Q: What surface does this minibinder cover on its target, immunity protein 51 of a polymorphic toxin system from Pseudomonadota?

Target sequence: MKIIMHRGGHVVDIYAVYWVGGNTYFYGLHEGNGGLSAYKLGDGIDIIDSDLSGNFVYFNQGVFYKPLIEERLLDDLLEYDETAYKRFLEILKAEGRIDPDFC

Starting binder: MTDRQRVERLIARIDRIGREELDPAERRLADQIAAFGREALAAVDAGDRERFDRLLRRINEAAAGLEDAPHQILFAVVLMGLRRLLERRLN

Modelled complex:
């Protein structure tokens, strides 16, 4: 799944879609200085690829990239843990989801 | 760190965000979420699914008043952690 930011036209790869209070939110990887961030549908972004095929699981109020849940990476990523971030990138590279040189 | 300790740490982060980042009206909602989260942990300890479900609905309603995207994923993670704990308790 991919979104595009109106400002700058940047594409963000999405690894979680979740719903709170009737709003749709995304958690995704931005190649620039942003890294992993959360985005709100209707707040200067558009969905350009709605495909969630592959290694995703339904969990409570959303659909999450399976390693975020099963390796418990999400908790540590929300704390900006650098080890968790490196592990997340390793998994994405091993699955061919990002460039092997992505850092 | 145990799953319970992770949930407790995330609830404590909601308290900190409320004190340090939110205006008084928003802080009141964050305080409610943290209080309901701690009560939900007590419902887990008691194995009380009905009380737990009511508390999670209260958390979700309060979170709807806080529309900042970074805080919303934190609430989703807390809800996930709480549900996992209850499922293990009632297993």
């Amino acid at each position: 799944m991919k979104i595009i930011m109106h400002r700058g036209g940047h594409v963000v790869d999405i690894y979680a879609v979740y719903w709170v209070g009737g709003n749709t939110y995304f958690y995704g990887l931005h190649e620039g200085n942003g890294g992993l961030s959360a985005y709100k549908l209707g707040d200067g972004i558009d969905i350009i690829d709605s495909d969630l095929s592959g290694n995703f699981v339904y969990f409570n109020q959303g659909v999450f990239y399976k390693p975020l849940i099963e390796e418990r990476l999400l908790d540590d990523l929300l704390e900006y843990d650098e080890t968790a971030y490196k592990r997340f990138l390793e998994i994405l590279k091993a699955e061919g989801r990002i460039d092997p040189d992505f850092c | 760190m145990t799953d319970r300790q992770r949930v407790e740490r995330l609830i404590a982060r909601i308290d900190r965000i409320g004190r340090e980042e939110l205006d008084p009206a928003e802080r009141r909602l964050a305080d409610q979420i943290a209080a309901f989260g701690r009560e939900a942990l007590a419902a887990v300890d008691a194995g009380d699914r009905e009380r737990f479900d009511r508390l999670l609905r209260r958390i979700n309603e309060a979170a709807a008043g806080l529309e900042d995207a970074p805080h919303q994923i934190l609430f989703a993670v807390v809800l996930m952690g709480l549900r996992r704990l209850l499922e293990r308790r009632l297993n």

A: It covers strands rich in aromatic residues and a neighboring acidic helix. The binder's fourth helix lies across the strands, while arginines on its first helix face target Asp75, Asp76 and Glu79. All structures and binding outcomes here are computed predictions, not measurements.

Q: What does p.Ala63Asp + p.Glu67Leu + p.Ala69Leu do to the binder?

A: It is predicted to impair binding. Binder Glu67 originally forms a salt bridge with target Lys40, and binder Ala69 nestles against target Tyr25, Ala38 and Tyr39. The leucines remove that charge and may crowd that niche, but the design cannot be placed reliably.

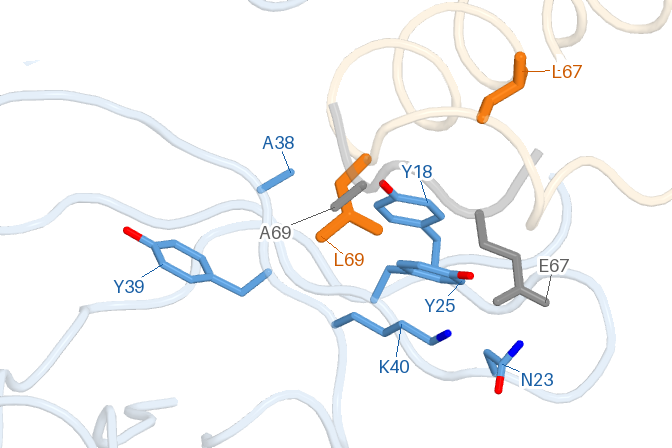
Substitutions p.Ala69Leu + p.Glu67Leu near target Tyr25, Ala38 and Lys40, with old side chains gray, new ones orange and target residues blue. Only one of the repeated predictions is pictured each time, with dashes for its possible hydrogen bonds; the text follows the consensus of the predictions, so the two can differ.

Q: And p.Pro24Glu + p.Ile73Pro + p.Leu82Phe?

A: Predicted binding is reduced, and the pose is uncertain. Of these binder residues, only Ile73 has steady contacts, touching target Tyr18, Tyr27 and Leu78 and hydrogen-bonding to that Tyr18 through the backbone. Proline could distort helix 4 here.

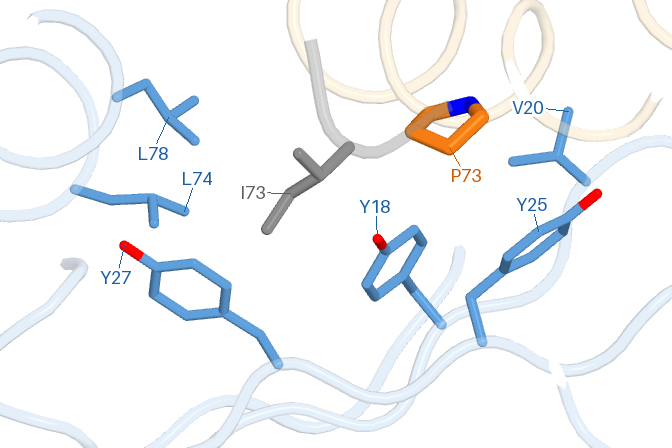
Substitution p.Ile73Pro, laid onto the earlier pose near target Tyr18, Tyr27 and Leu78.

Q: What about p.Asp3Trp + p.Arg83Thr?

A: The pair is predicted to be deleterious. Tryptophan cannot reproduce binder Asp3's salt bridge to target Arg72, and threonine may be too short for binder Arg83's hydrogen bond to target Asn60. No dependable pose confirms either explanation.

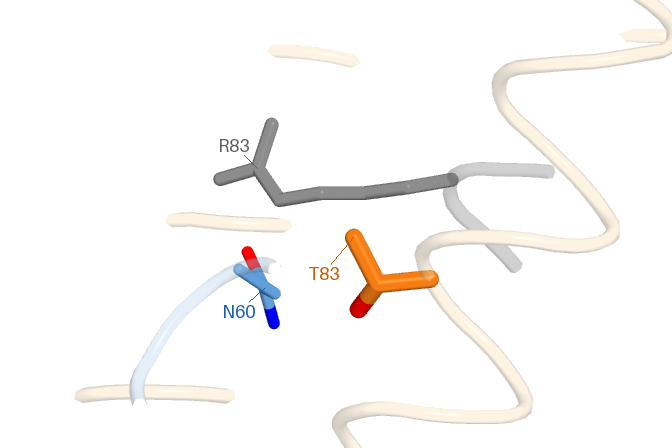
Substitution p.Arg83Thr, laid onto the earlier pose near target Asn60.

Q: How does p.Arg6Leu + p.Gln72Phe + p.Arg83Ser fare?

A: This design is predicted to bind worse. Its contacts are unresolved, but leucine cannot keep binder Arg6's salt bridges to target Asp75 and Asp76. Phenylalanine may also fit poorly beside target Val20 and Tyr25.

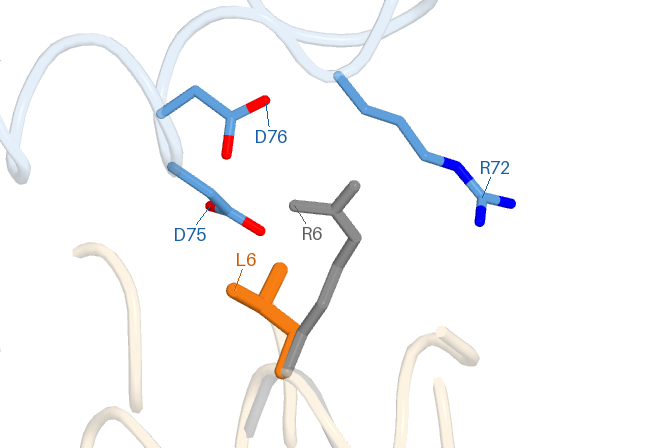
Substitution p.Arg6Leu, laid onto the earlier pose near target Arg72, Asp75 and Asp76.

Q: And p.Asp3Phe + p.Arg6Val + p.Arg84Trp?

A: Together they are predicted to be harmful. Hydrophobic residues replace both salt-bridging side chains at the start of helix 1, and a bulky ring replaces binder Arg84 beside target Phe59. Where they would settle is unclear.

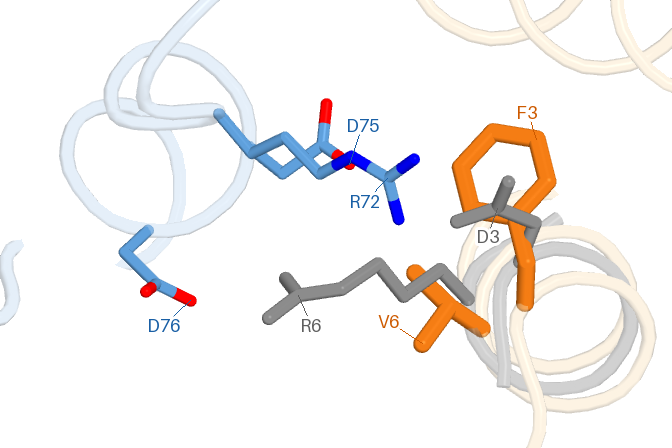
Substitutions p.Arg6Val + p.Asp3Phe, laid onto the earlier pose near target Arg72, Asp75 and Asp76.

Q: What follows from p.Arg9Glu + p.Ala63Val + p.Arg84Phe?

A: Predicted binding is reduced, with no trustworthy placement. Binder Arg9 pairs with target Asp76, so glutamate plausibly turns attraction into repulsion, though the other substitutions may contribute.

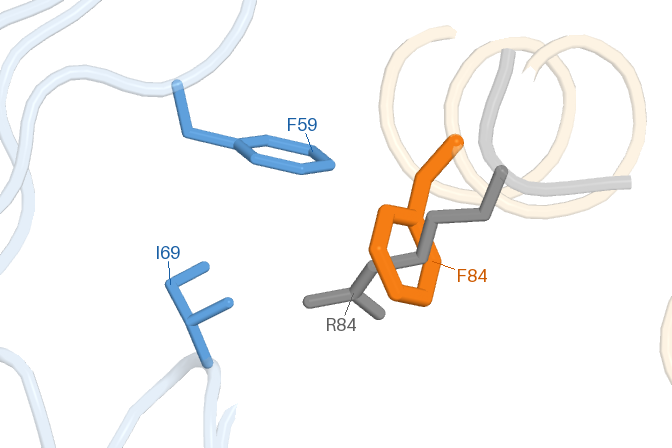
Substitution p.Arg84Phe, laid onto the earlier pose near target Phe59 and Ile69.

Q: What about p.Glu67Pro alone?

A: It is predicted to be roughly neutral, so the starting design remains the current lead. Proline cannot form this loop's salt bridge to target Lys40, suggesting the bridge matters little here, although the new pose is doubtful.

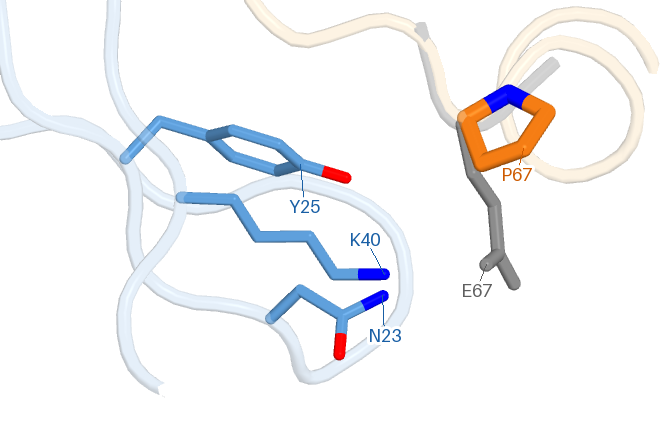
Substitution p.Glu67Pro near target Asn23, Tyr25 and Lys40.

Q: And p.Gln72Asn + p.Ile73Leu?

A: This pair is predicted to improve binding and becomes the current lead. On helix 4, the shorter Asn72 still touches target Val20 and Tyr25 and gains a hydrogen bond to target Tyr18. Binder Leu73 loses the backbone bond to that tyrosine but extends its packing to target Phe64. Either may suit the aromatic surface better. Binder Glu67 also gains a hydrogen bond to target Asn23.

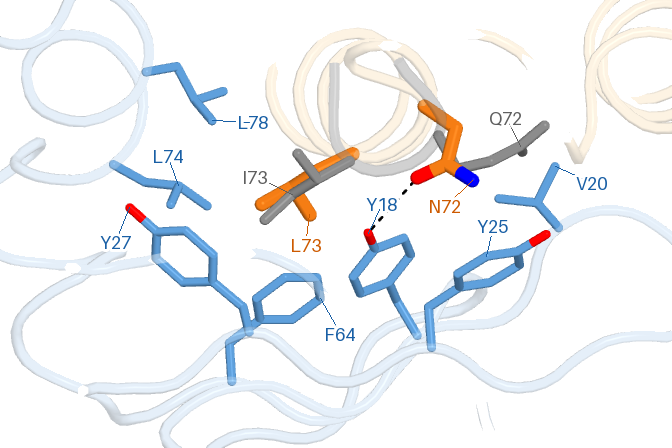
Substitutions p.Ile73Leu + p.Gln72Asn near target Tyr18, Val20, Tyr25 and Phe64.

Q: How does p.Arg6Asn + p.Arg9Tyr + p.Ala63Glu compare?

A: It is predicted to bind far worse, and no clear pose emerges. Removing both arginines probably deprives target Asp75 and Asp76 of their positive partners, though the new glutamate may share the blame.

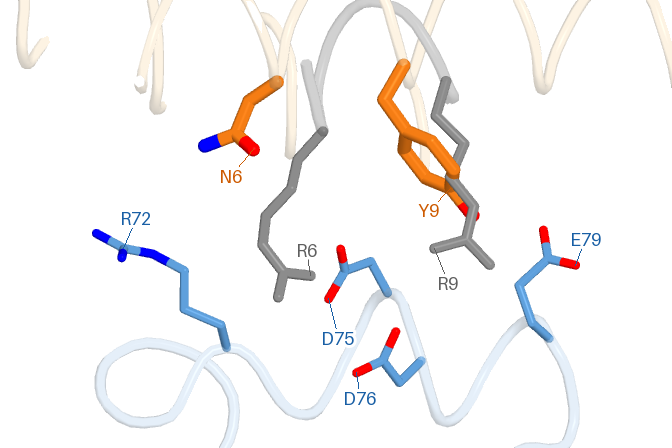
Substitutions p.Arg9Tyr + p.Arg6Asn, laid onto the earlier pose near target Asp75, Asp76 and Glu79.

Q: What about p.Arg6Met + p.Met80Val?

A: Predicted binding is improved, and both carry forward. Binder Met6 trades its predecessor's salt bridges for packing against target Arg72, while binder Arg16 gains a bridge to target Glu79. On helix 4, the smaller Val80 keeps target Phe59 and Phe64 but leaves target Ile69. A compact side chain may suit those rings, but its effect is not isolated.

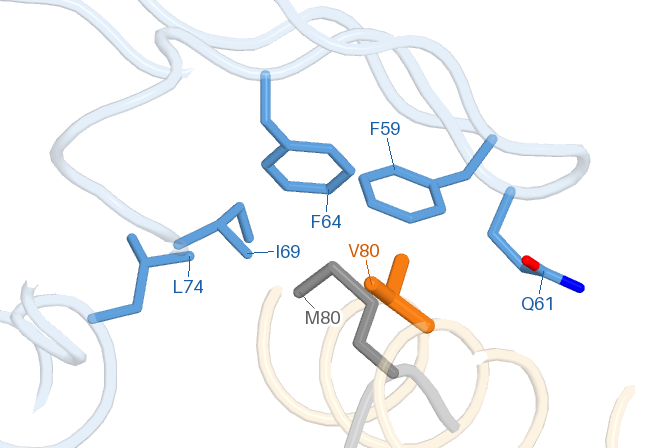
Substitution p.Met80Val near target Phe59, Phe64 and Ile69.

Q: And p.Glu67Gln + p.Arg84Tyr?

A: These are predicted to impair binding. Binder Gln67 keeps the hydrogen bond to target Asn23 but loses a backbone bond to target Tyr25. Binder Tyr84 gives up arginine's contacts with target Phe59 and Ile69, and binder Arg13 releases target Leu78. Any of these losses could matter.

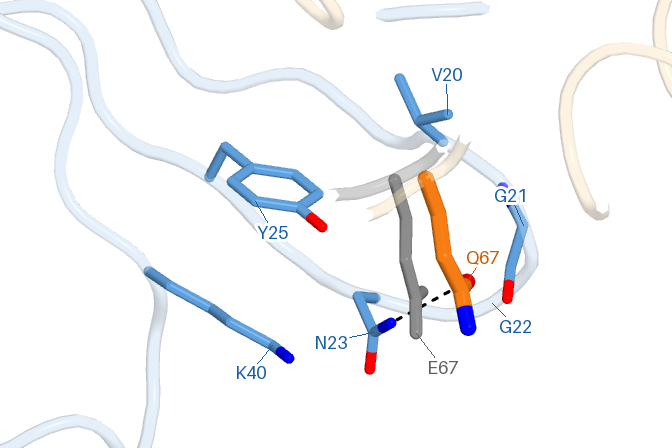
Substitution p.Glu67Gln near target Asn23, Tyr25 and Lys40.

Q: What does p.Met6Arg + p.Leu10Gln + p.Asn60Asp do?

A: It is predicted to be beneficial, making it the current lead. Binder Arg6 regains its salt bridges to target Asp75 and Asp76, perhaps outweighing the like charge of nearby target Arg72. Binder Gln10 offers target Asp75 a more polar neighbor, while binder Asp60 makes no lasting contact.

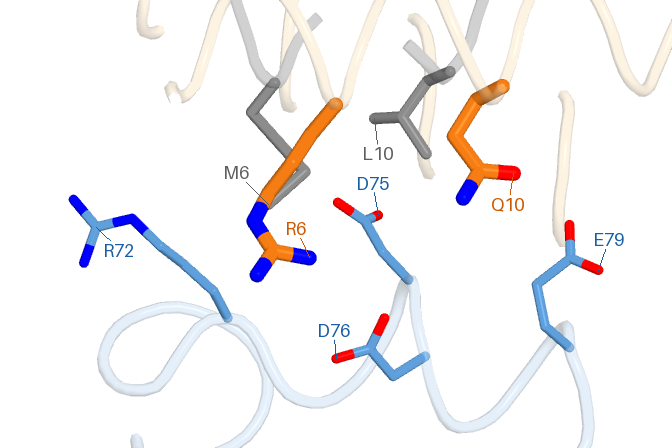
Substitutions p.Met6Arg + p.Leu10Gln near target Arg72, Asp75 and Asp76.

Q: And p.Leu56His + p.Glu67Pro?

A: Predicted binding is sharply reduced, with the placement uncertain. Binder Leu56 has no steady target partner, but binder Glu67 now hydrogen-bonds to target Asn23 and, through the backbone, to target Tyr25. Proline may therefore cost more than it does in the starting design.

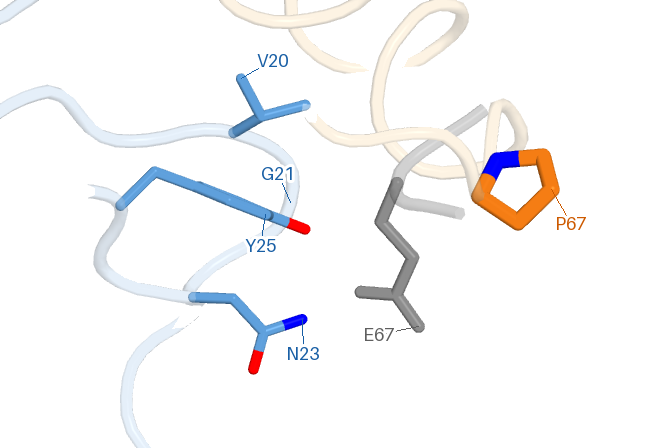
Substitution p.Glu67Pro, laid onto the earlier pose near target Asn23 and Tyr25.

Q: How about p.Glu67Pro + p.Glu87Ile?

A: This is predicted to be strongly deleterious. Binder Pro67 loses both hydrogen bonds, and a new one from binder Asp68 to target Tyr25 apparently cannot compensate. Binder position 87 has no stable contact before or after, making the loop the likelier cause.

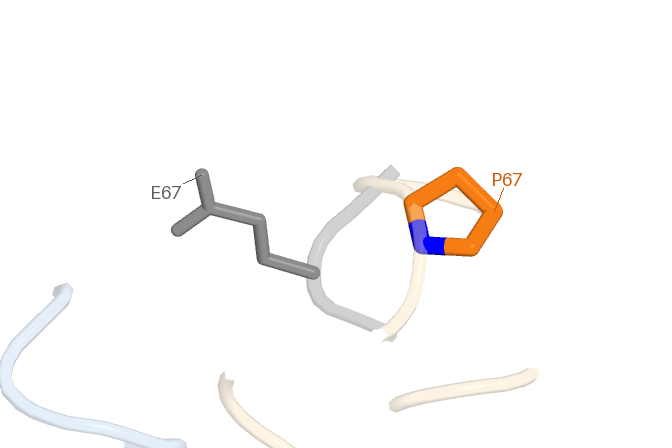
Substitution p.Glu67Pro, with the old binder laid onto the new pose.

Q: And p.Asp15Glu + p.Val78Leu + p.Leu79Met?

A: The design is predicted to bind better and takes over as the current lead. On helix 4, Met79 rests against target Gln61 as leucine did, and the other two positions lack steady target contacts. The contacts do not explain the gain.

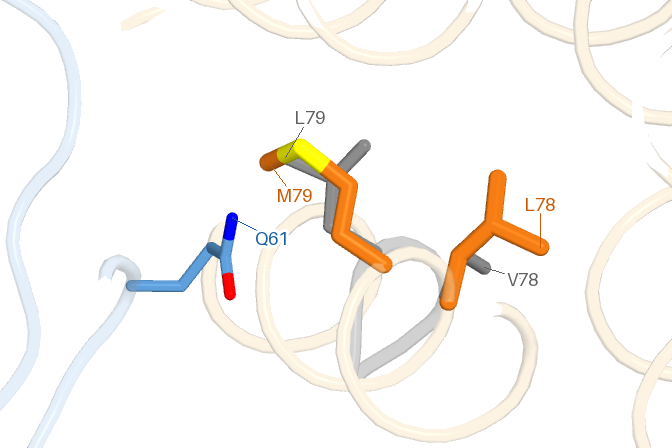
Substitutions p.Leu79Met + p.Val78Leu near target Gln61.

Q: What does p.Leu56His + p.Glu67Pro do in this background?

A: It is predicted to be very harmful. Binder His56 only grazes target Asn60 and Gln61, while binder Pro67 loses contact with target Val20, Asn23 and Tyr25. Binder Asn72 also loses its bond to target Tyr18, suggesting that the disturbance spreads into helix 4.

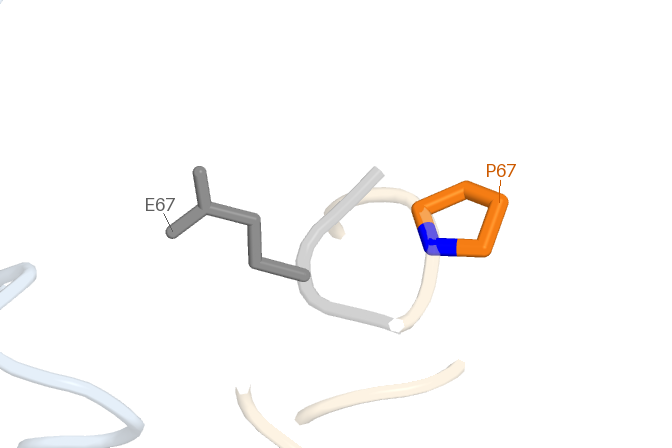
Substitution p.Glu67Pro, with the old binder overlaid on the new pose.

Q: And p.Asp53Glu?

A: It is predicted to be helpful and is kept. Neither side chain steadily touches the target from helix 3, so the effect seems indirect. Binder Asp60 gains a hydrogen bond to the backbone of target Gly21, which binder Ala64 now touches. Binder Glu67 exchanges its hydrogen bonds for a salt bridge to target Lys40, and binder Asn72 loses its bond to target Tyr18.

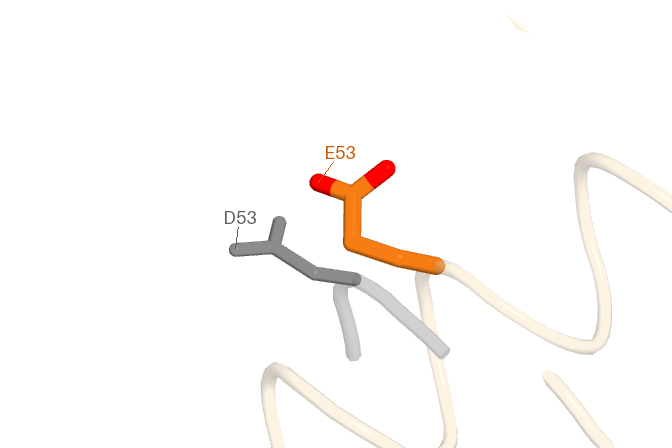
Substitution p.Asp53Glu in close-up.

Q: Which design is best overall?

A: The current lead, which is predicted to bind far better than the start. It carries p.Leu10Gln + p.Asp15Glu + p.Asp53Glu + p.Asn60Asp + p.Gln72Asn + p.Ile73Leu + p.Val78Leu + p.Leu79Met + p.Met80Val.

Final binder: MTDRQRVERQIARIERIGREELDPAERRLADQIAAFGREALAAVDAGDRERFERLLRRIDEAAAGLEDAPHNLLFAVLMVGLRRLLERRLN

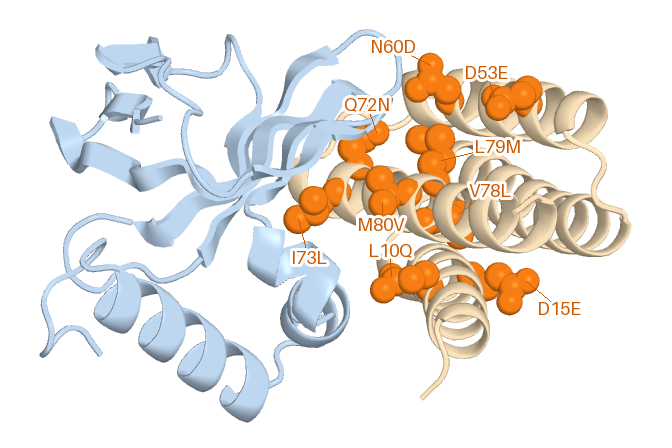
The final complex, with the target pale blue, the binder pale orange and side chains that differ from the start as orange spheres.

Q: What does this target want from a binder?

A: The predictions favor small to medium hydrophobic residues along helix 4, with Ala69, Leu73, Ala76, Val77 and Val80 covering the target's aromatic rings and leucines, and polar Asn72 beside target Tyr25. On helix 1, they favor Arg6, Arg9, Arg13 and Arg16 facing the target's acidic helix, and Asp3 facing target Arg72. Binder Glu67 supplies polar loop contacts, and binder Arg84 lies against target Phe59 and Ile69.

They disfavor designs with proline at binder position 73, or at 67 once that loop is hydrogen-bonded to the target, along with aromatics at 84 and, usually, loss of the helix 1 charges. Most of these substitutions come in groups, so their individual effects remain inferences.